The target was the acyl carrier protein of Lactococcus lactis subsp. cremoris.

Target sequence: MAVFEKVQDIIVDELGKEKEEVTLETSFEELDADSLDLFQIINDIEDEFDVEVDTEADMKTVADLVKYVENNK

Starting antibody Fv, numbered sequentially along each chain: VH: QITLKESGPTLVKPTQTLTLTCTVSGFSLTEYQVHWIRQPPGKALEWLGVINGKGRTRYNAAFMSRLTITKDNSKNQVVLTMNNMDPVDTATYYCARVEGRSMSFAYWGQGTLVTVSS VL: DIQMTQSPSSLSASVGDRVTITCKASQDIYKYLAWYQQKPGKAPKLLIYDATKRATGVPDRFSGSGYGTDFTFTISSLQPEDIATYFCQQFNGTSFTFGQGTKLEIK

Predicted starting complex, target first:
Amino acid sequence: MAVFEKVQDIIVDELGKEKEEVTLETSFEELDADSLDLFQIINDIEDEFDVEVDTEADMKTVADLVKYVENNK
Amino acid sequence: QITLKESGPTLVKPTQTLTLTCTVSGFSLTEYQVHWIRQPPGKALEWLGVINGKGRTRYNAAFMSRLTITKDNSKNQVVLTMNNMDPVDTATYYCARVEGRSMSFAYWGQGTLVTVSS
Amino acid sequence: DIQMTQSPSSLSASVGDRVTITCKASQDIYKYLAWYQQKPGKAPKLLIYDATKRATGVPDRFSGSGYGTDFTFTISSLQPEDIATYFCQQFNGTSFTFGQGTKLEIK
């Protein structure tokens, strides 16, 4: 399963959204995710991919998160 | 300069409702979340809850039946309401803000001691 | 609920001593641990976040280490103004939990 698809599944599960709402261009603000929601999503991603995500890394869109995972896995 | 300041009554009676106001300066309540945290005398801090920039709240499960957090963005005020106060609720109450995504509290109000007694 | 166990509960040391305080989490909290200093009658002051990072303006003598469940806070050379209670705090995506504190006194 590609990184985007796993990330999408995590976001859908955590936020209770539909898969169609979560694209690479989708922002976390558009998903109505606050900083606590984003922290929880990132924590799940760290577990899934065995990566450490820097808390100072800029994470505005789903693509930002996917790119980070691809570069650090 | 980022500041937070708690205000409200210092003495309430058992069963009464506590209302505390956190007045903020130096940041927008539409962009940052504000937390309420209390400290019973001589004991550990207890997280109560949070209100985010869009007004969504989360509460500590131990308190959620008695807590409401609201805000007025134009007045720079966040309001804690806690029902059915009991002497065990005697504590210093703080409002605080996290810094960025590092879920740690970089900014705190001075705190206000609330005593619950007859 | 994640519980934080801090040790020791109190400590006496001399100026210039190296001071070490520990926190143990009941579950893996990765790097998501902060350390605070609190002086009597004052609000807590953030010293360390993400286990190892110093907050802005915090002197180099304060440091943190650890990952997972076992975390250490160190003052490399104790100063008179370091008299305070020190405590840890975790966030695991759901709730915030604080250690009970270590009261530090200077001989």
């Amino acid at each position: 399963m590609a990184v985007f698809e796993k990330v999408q599944d995590i976001i859908v599960d955590e936020l209770g959204k539909e898969k169609e709402e979560v694209t690479l261009e989708t922002s976390f603000e558009e998903l109505d995710a606050d900083s606590l929601d984003l922290f929880q999503i990132i924590n799940d991603i760290e577990d899934e991919f065995d990566v450490e995500v820097d808390t100072e890394a800029d994470m505005k869109t789903v693509a930002d998160l996917v790119k980070y995972v691809e570069n650090n896995k | 300069q980022i500041t937070l300041k708690e205000s409200g009554p210092t003495l309430v009676k058992p069963t009464q409702t506590l209302t505390l106001t956190c007045t903020v300066s130096g940041f927008s309540l539409t962009e940052y979340q504000v937390h309420w945290i209390r400290q019973p005398p001589g004991k550990a801090l207890e997280w109560l809850g949070v209100i985010n920039g869009k007004g969504r709240t989360r509460y500590n499960a131990a308190f959620m039946s008695r807590l409401t957090i609201t805000k007025d963005n134009s007045k720079n005020q966040v309001v804690l309401t806690m029902n059915n106060m009991d002497p065990v609720d005697t504590a210093t109450y703080y409002c605080a803000r996290v810094e960025g995504r590092s879920m740690s509290f970089a900014y705190w109000g001075q705190g206000t001691l609330v005593t619950v007694s007859s | 609920d994640i519980q934080m166990t801090q040790s020791p509960s109190s400590l006496s040391a001399s100026v210039g001593d190296r001071v070490t305080i520990t926190c143990k989490a009941s579950q893996d909290i990765y790097k998501y641990l902060a350390w605070y200093q609190q002086k009597p009658g004052k609000a807590p002051k953030l010293l360390i976040y993400d286990a190892t990072k110093r907050a802005t303006g915090v002197p180099d003598r304060f440091s943190g280490s650890g990952y997972g469940t076992d975390f250490t806070f160190t003052i490399s050379s104790l100063q008179p103004e370091d008299i305070a209670t020190y405590f840890c705090q975790q966030f695991n995506g759901t709730s915030f939990t604080f250690g009970q504190g270590t009261k530090l006194e200077i001989k």

Every structure and every effect on binding described here was predicted by computer, not measured at the bench.

## Trial 1

We begin with H:R101→L + L:Y30→K, where H: and L: mark the antibody's heavy and light chains and target residues go unprefixed. Predicted binding was greatly improved.

At H:101, leucine gave up arginine's backbone hydrogen bonds and its contact with I42, and lay against S35, L38 and T55. At L:30, tyrosine had offered a hydrogen bond to D47, whereas lysine formed salt bridges with E46 and D47 and hydrogen-bonded to N43. A positive charge plausibly suited that acidic stretch of helix, though the credit could not be divided. Both substitutions were carried forward.

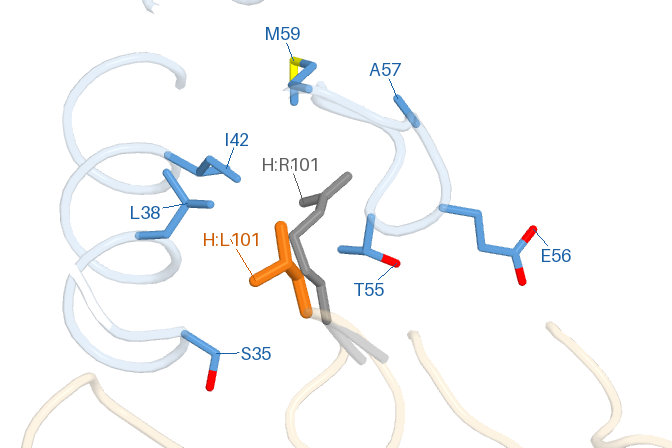
H:R101→L near S35, L38, I42 and T55, with the old side chain gray, the new one orange and the target's residues blue. Only one of the repeated predictions is pictured each time, with dashes for its possible hydrogen bonds; only those that persist from model to model count as bonds in the text.

## Trial 2

Next came L:Y49→H + L:N92→L, and the predicted effect was strongly negative. Histidine preserved tyrosine's contacts with E56, and L:92 stayed at the fringe of the interface. Nearby, L:K30 and L:Y32 lost packing against E46, but other contacts formed, leaving no clear explanation for so large a drop.

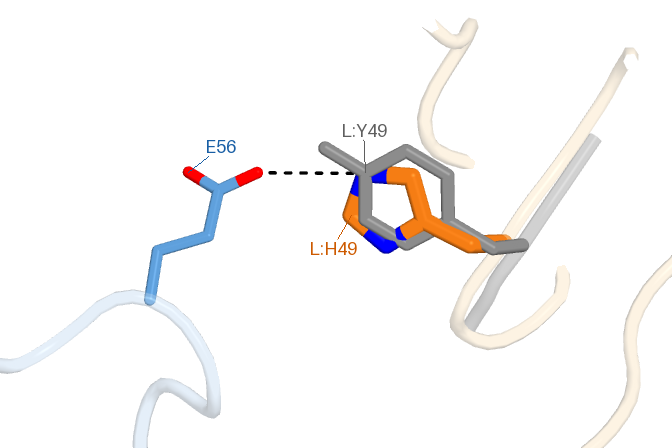
L:Y49→H beside the target's E56.

## Trial 3

L:Y32→R + L:N92→T was predicted to be very harmful. Arginine made a salt bridge with E46 and reached N43, but lacked tyrosine's packing against E46 and T55, while L:K30 lost its hydrogen bonds to N43. Threonine only grazed the target. Perhaps the arginine competed with the neighboring lysine: even an acidic surface may not reward every added positive charge.

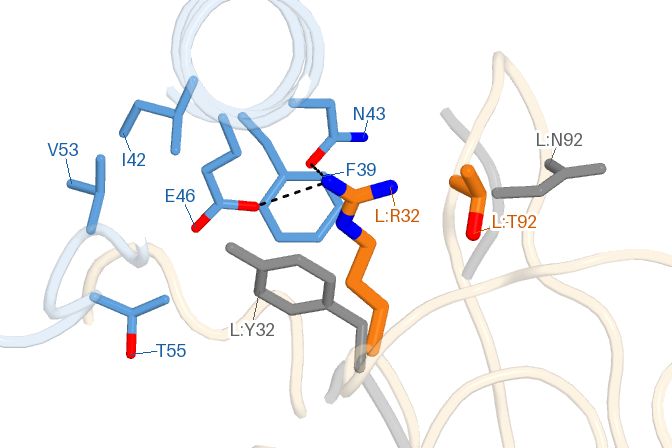
L:Y32→R + L:N92→T with F39, N43, E46 and T55.

## Trial 4

With L:K30→S + L:Y32→L, predicted affinity was much lower. The complex could not be modelled reliably, so the new contacts were unknown. Chemically, the pair removed both the charge that had met E46 and D47 and the ring that had rested on F39, E46 and T55, which may have cost this loop its hold.

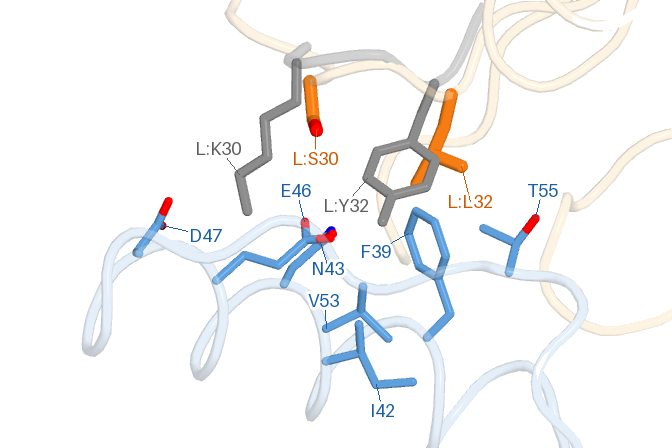
L:K30→S + L:Y32→L with F39, N43, E46 and D47.

## Trial 5

H:R56→H left predicted binding essentially unchanged. Arginine had formed salt bridges with D34 and D37, while histidine merely brushed D32. Why so little effect? Possibly those bridges gained little over the charges' interactions with water. The best design so far kept its arginine.

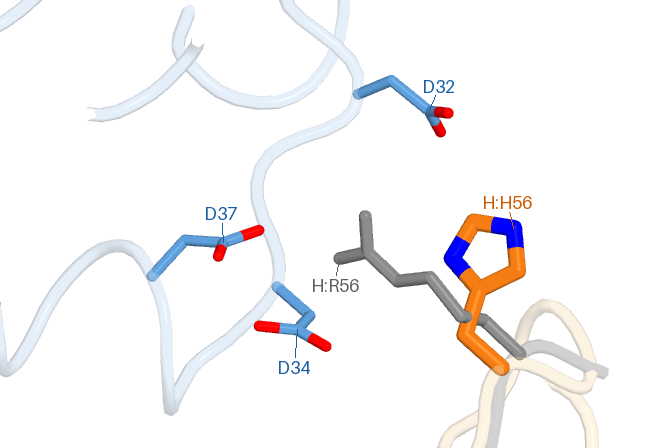
H:R56→H near D32, D34 and D37.

## Trial 6

H:N52→T + H:S102→I was expected to help. Threonine stayed against D34, though here without asparagine's hydrogen bond. Isoleucine lightly touched T55 and E56, where serine had skimmed only T55, and neighboring H:L101 gained packing against F39. A snugger nonpolar fit may explain the gain, but neither substitution was tested alone. Both joined the best design so far.

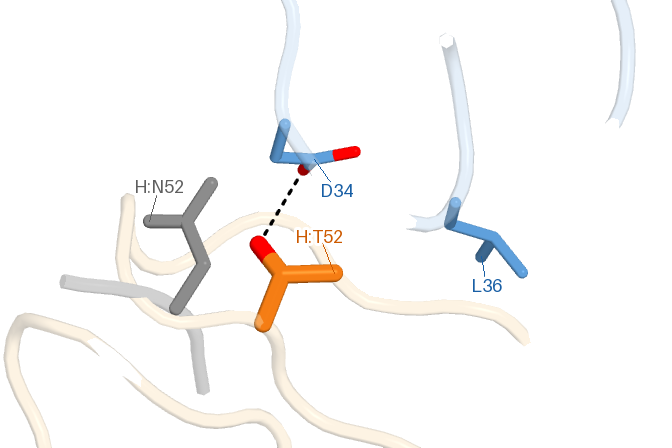
H:N52→T beside D34 and L36.

## Trial 7

For H:T52→F + L:G93→Y, predicted binding was sharply reduced. Both rings added contacts: phenylalanine reached L36 as well as D34, and tyrosine lay across F39, Q40 and N43, where glycine had hardly engaged. Meanwhile, H:K54 and H:R56 lost contacts with D32, and H:L101 came away from F39. The extra bulk may have disturbed the fit elsewhere.

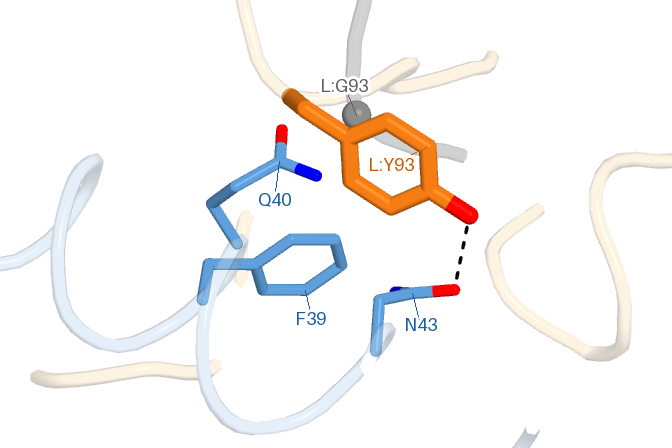
L:G93→Y with F39, Q40 and N43.

## Trial 8

The pair H:R58→Y + L:K31→S was expected to hurt. Tyrosine rested on L36, as arginine had. Serine, however, made no lasting contact, whereas lysine had formed a salt bridge with E52 and a hydrogen bond to the V53 backbone. That loss seemed the likelier cause, though the trial did not isolate it.

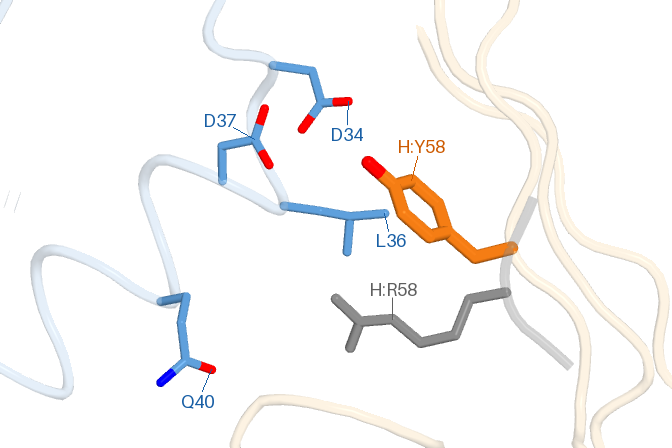
H:R58→Y near D34, L36, D37 and Q40.

## Trial 9

On its own, L:Y32→F had a negative predicted effect. This was a clean comparison, because only a hydroxyl group was removed. The ring still met F39 and T55, but the hydrogen bond and packing with E46 disappeared, suggesting that this site called for a hydrogen-bond donor as well as a ring.

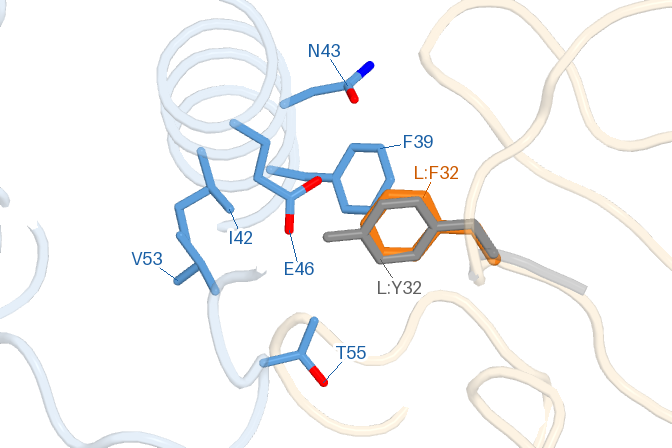
L:Y32→F among F39, E46 and T55.

## Trial 10

After L:Y49→D + L:N92→H, predicted affinity was far lower. Aspartate lost tyrosine's hydrogen bond and packing with E56, and its negative charge may have been repelled by that glutamate. Histidine remained peripheral, near N43 and D47. The disturbance also spread, with L:K30 losing its hydrogen bonds to N43 and L:K31 its bond to the V53 backbone.

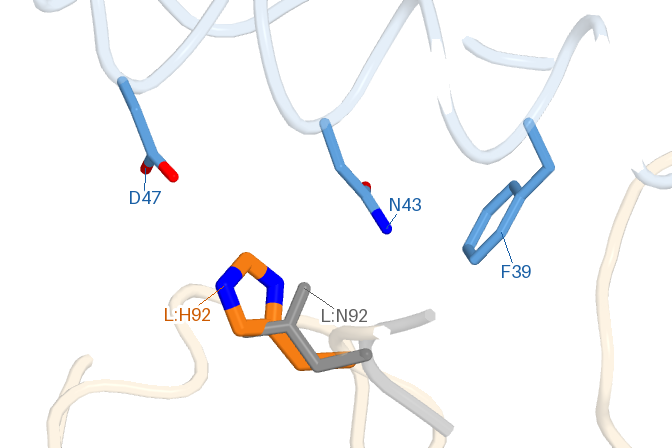
L:N92→H near F39, N43 and D47.

## Trial 11

L:K30→R was predicted to be harmful. Arginine retained the salt bridges with E46 and D47 and a hydrogen bond to N43, but missed the bond to the N43 backbone. Charge was apparently only part of the story, and lysine's compact tip may have fitted better than arginine's broad, flat one.

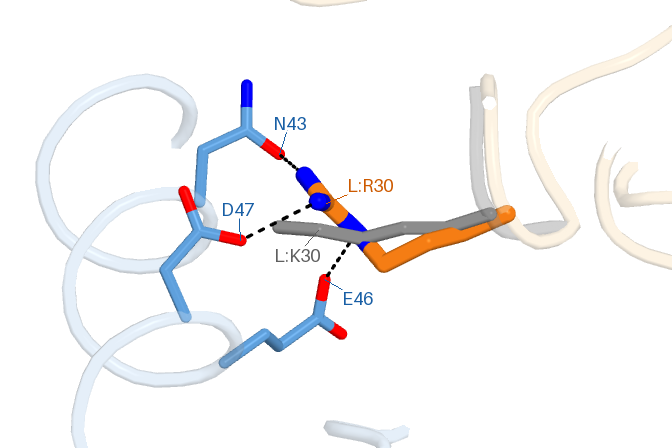
L:K30→R facing N43, E46 and D47.

## Trial 12

With L:K31→G + L:G93→I, predicted binding was reduced. Glycine gave up lysine's links to E52 and the V53 backbone. Isoleucine settled against Q40 and L:Y67 picked up E52, but this new packing apparently did not compensate. As in trial 8, a second substitution blurred the cause.

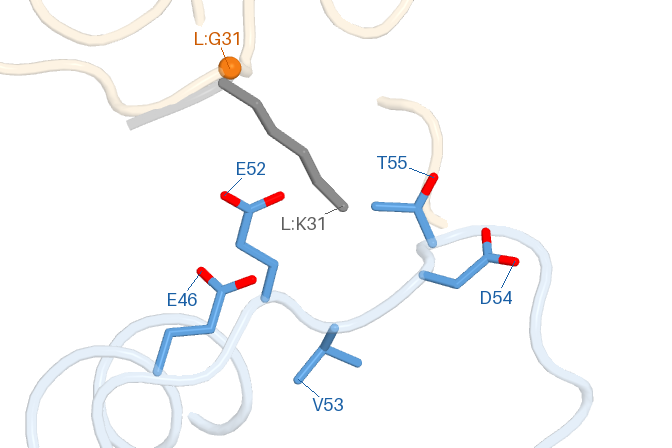
L:K31→G near E46, E52 and V53.

## Trial 13

H:M103→Y + L:K31→F was expected to hurt considerably. Tyrosine covered S35, L36 and F39 as methionine had, even adding backbone hydrogen bonds. Phenylalanine lay against E46, E52 and T55 but could not reproduce lysine's salt bridge or hydrogen bond. H:L101 and L:Y32 also lost packing, so both crowding and the missing charge may have contributed.

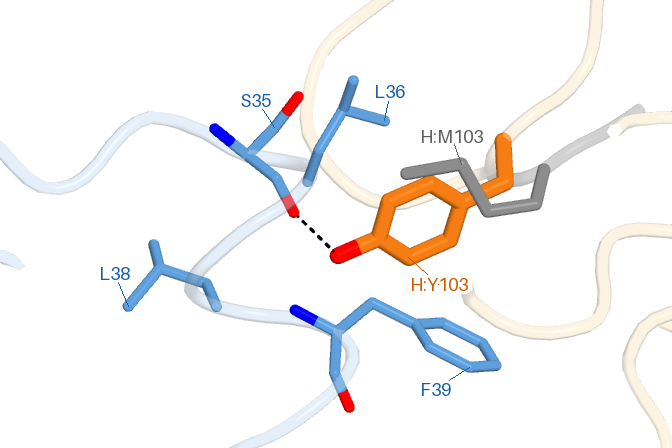
H:M103→Y with S35, L36, L38 and F39.

## Trial 14

The single substitution L:F91→L gave lower predicted affinity. Leucine touched L36 and F39 just as phenylalanine had, but the heavy chain's contacts shifted. Although some were gained, H:L101 lost S35 and F39, and H:K54 lost its salt bridge with D32. The larger ring may have helped to seat this helix between the two chains.

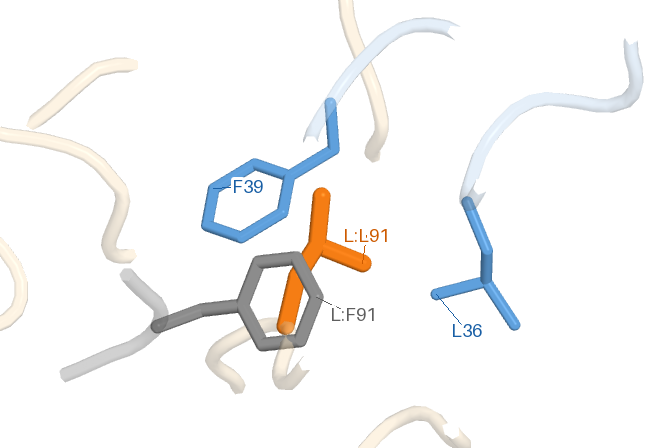
L:F91→L beside L36 and F39.

## Trial 15

For H:L101→I + L:K30→R, the predicted effect was large and negative. Isoleucine, which branches closer to the backbone, missed leucine's contact with F39. Arginine held E46 and found the V51 backbone but let go of N43 and D47, and L:K53 lost its salt bridge with E56. Arginine alone had cost less in trial 11, suggesting that isoleucine added to the penalty.

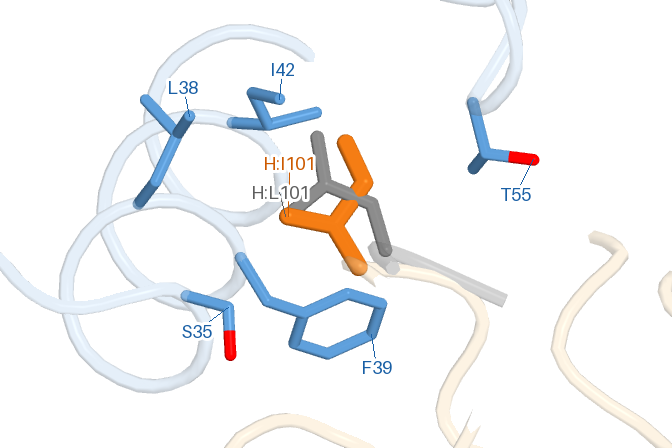
H:L101→I among S35, L38, F39 and T55.

## Trial 16

L:Y32→W + L:D50→Y was predicted to be highly harmful. Tryptophan kept F39 and T55 but lost E46, echoing phenylalanine in trial 9, and L:K30 lost packing against E46 too. The new tyrosine at L:50 maintained a hydrogen bond to T55 and added packing with T55 and E56. A looser grip on E46 was one plausible cause, and added bulk another.

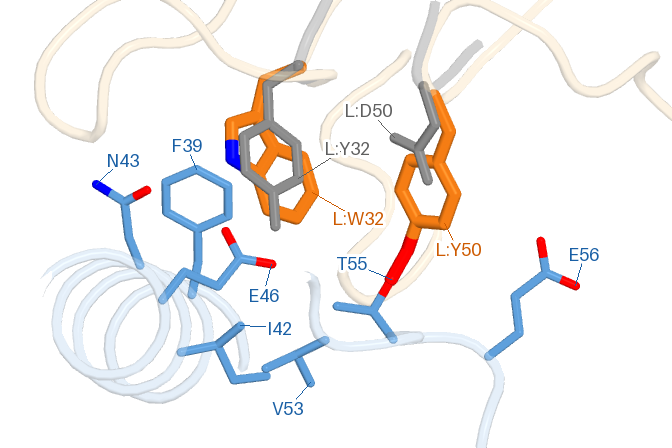
L:Y32→W + L:D50→Y with F39, E46, T55 and E56.

## Trial 17

H:L101→H reduced predicted binding. Leucine had nestled among S35, L38, F39 and T55, whereas histidine only skimmed T55, and L:Y32 lost its packing there as well. A flat, polar ring probably matched this partly hydrophobic patch less well.

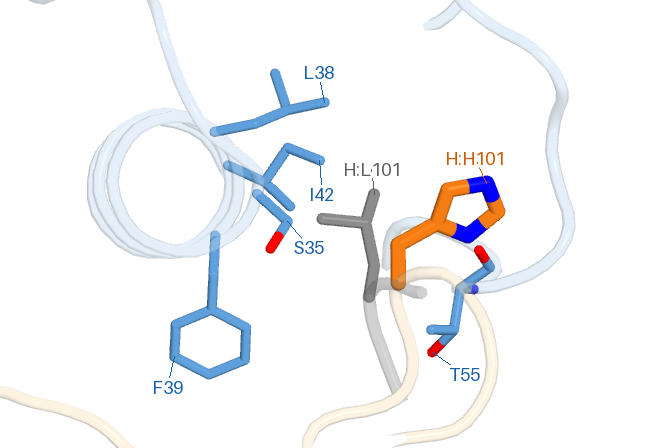
H:L101→H near S35, L38, F39 and T55.

## Trial 18

H:G53→E was predicted to be helpful. Glycine had made no stable contact, but glutamate lay against D34 and S35 and hydrogen-bonded to both the side chain and backbone of S35. H:T52 also gained contact with L36.

An acid may seem an odd match for an acidic target. However, S35 sat at the start of a helix, where free backbone NH groups often welcome a carboxylate, and that may explain the gain. This substitution was kept.

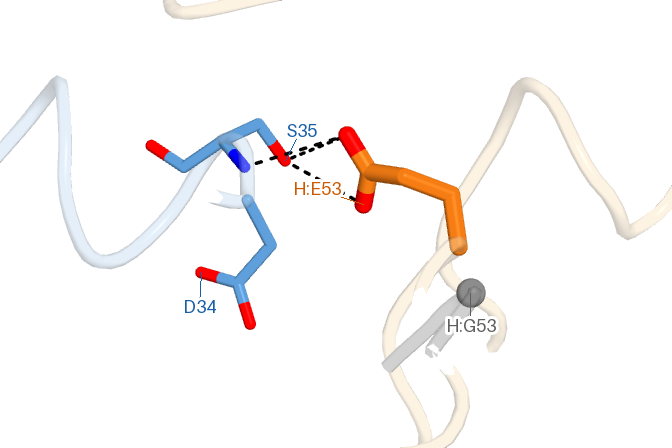
H:G53→E beside D34 and S35.

## The overall best design

The highest-ranked variant carried H:N52→T + H:G53→E + H:R101→L + H:S102→I + L:Y30→K, and its predicted affinity was much higher than that of the starting design.

Its sequence: VH: QITLKESGPTLVKPTQTLTLTCTVSGFSLTEYQVHWIRQPPGKALEWLGVITEKGRTRYNAAFMSRLTITKDNSKNQVVLTMNNMDPVDTATYYCARVEGLIMSFAYWGQGTLVTVSS VL: DIQMTQSPSSLSASVGDRVTITCKASQDIKKYLAWYQQKPGKAPKLLIYDATKRATGVPDRFSGSGYGTDFTFTISSLQPEDIATYFCQQFNGTSFTFGQGTKLEIK

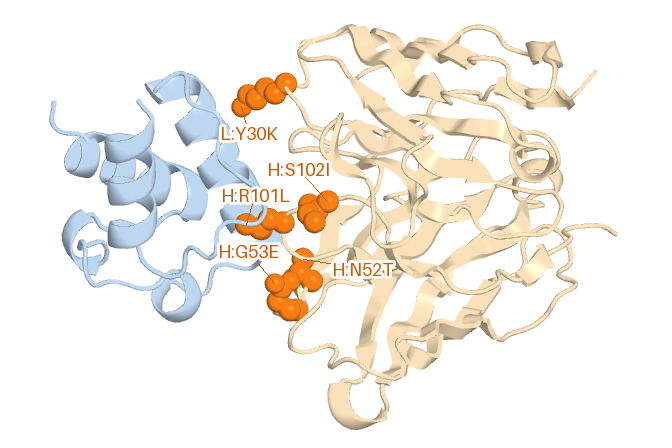
The whole final complex, with the target pale blue, the binder pale orange and the side chains that differ from the start as orange spheres.

So what did this target want from a binder? Around L36, L38 and F39, the predictions favored well-fitted nonpolar side chains: leucine at H:101 and phenylalanine at L:91, alongside methionine at H:103, which was never varied alone. Threonine at H:52 and isoleucine at H:102 were favored as a pair.

Around that patch, they favored precisely placed polar groups: lysine at L:30 for N43, E46 and D47, tyrosine at L:32 for E46, and glutamate at H:53 for S35. Lysine at L:31 for E52 and tyrosine at L:49 for E56 also looked worth keeping, though that evidence came only from paired substitutions. The salt bridges of H:R56 appeared dispensable.

The predictions argued against removing the tyrosine hydroxyl at L:32, introducing bulky rings in pairs, or assuming that a similar side chain would do at L:30, L:91 or H:101. They favored a close match of shape and hydrogen bonding over simply adding contacts.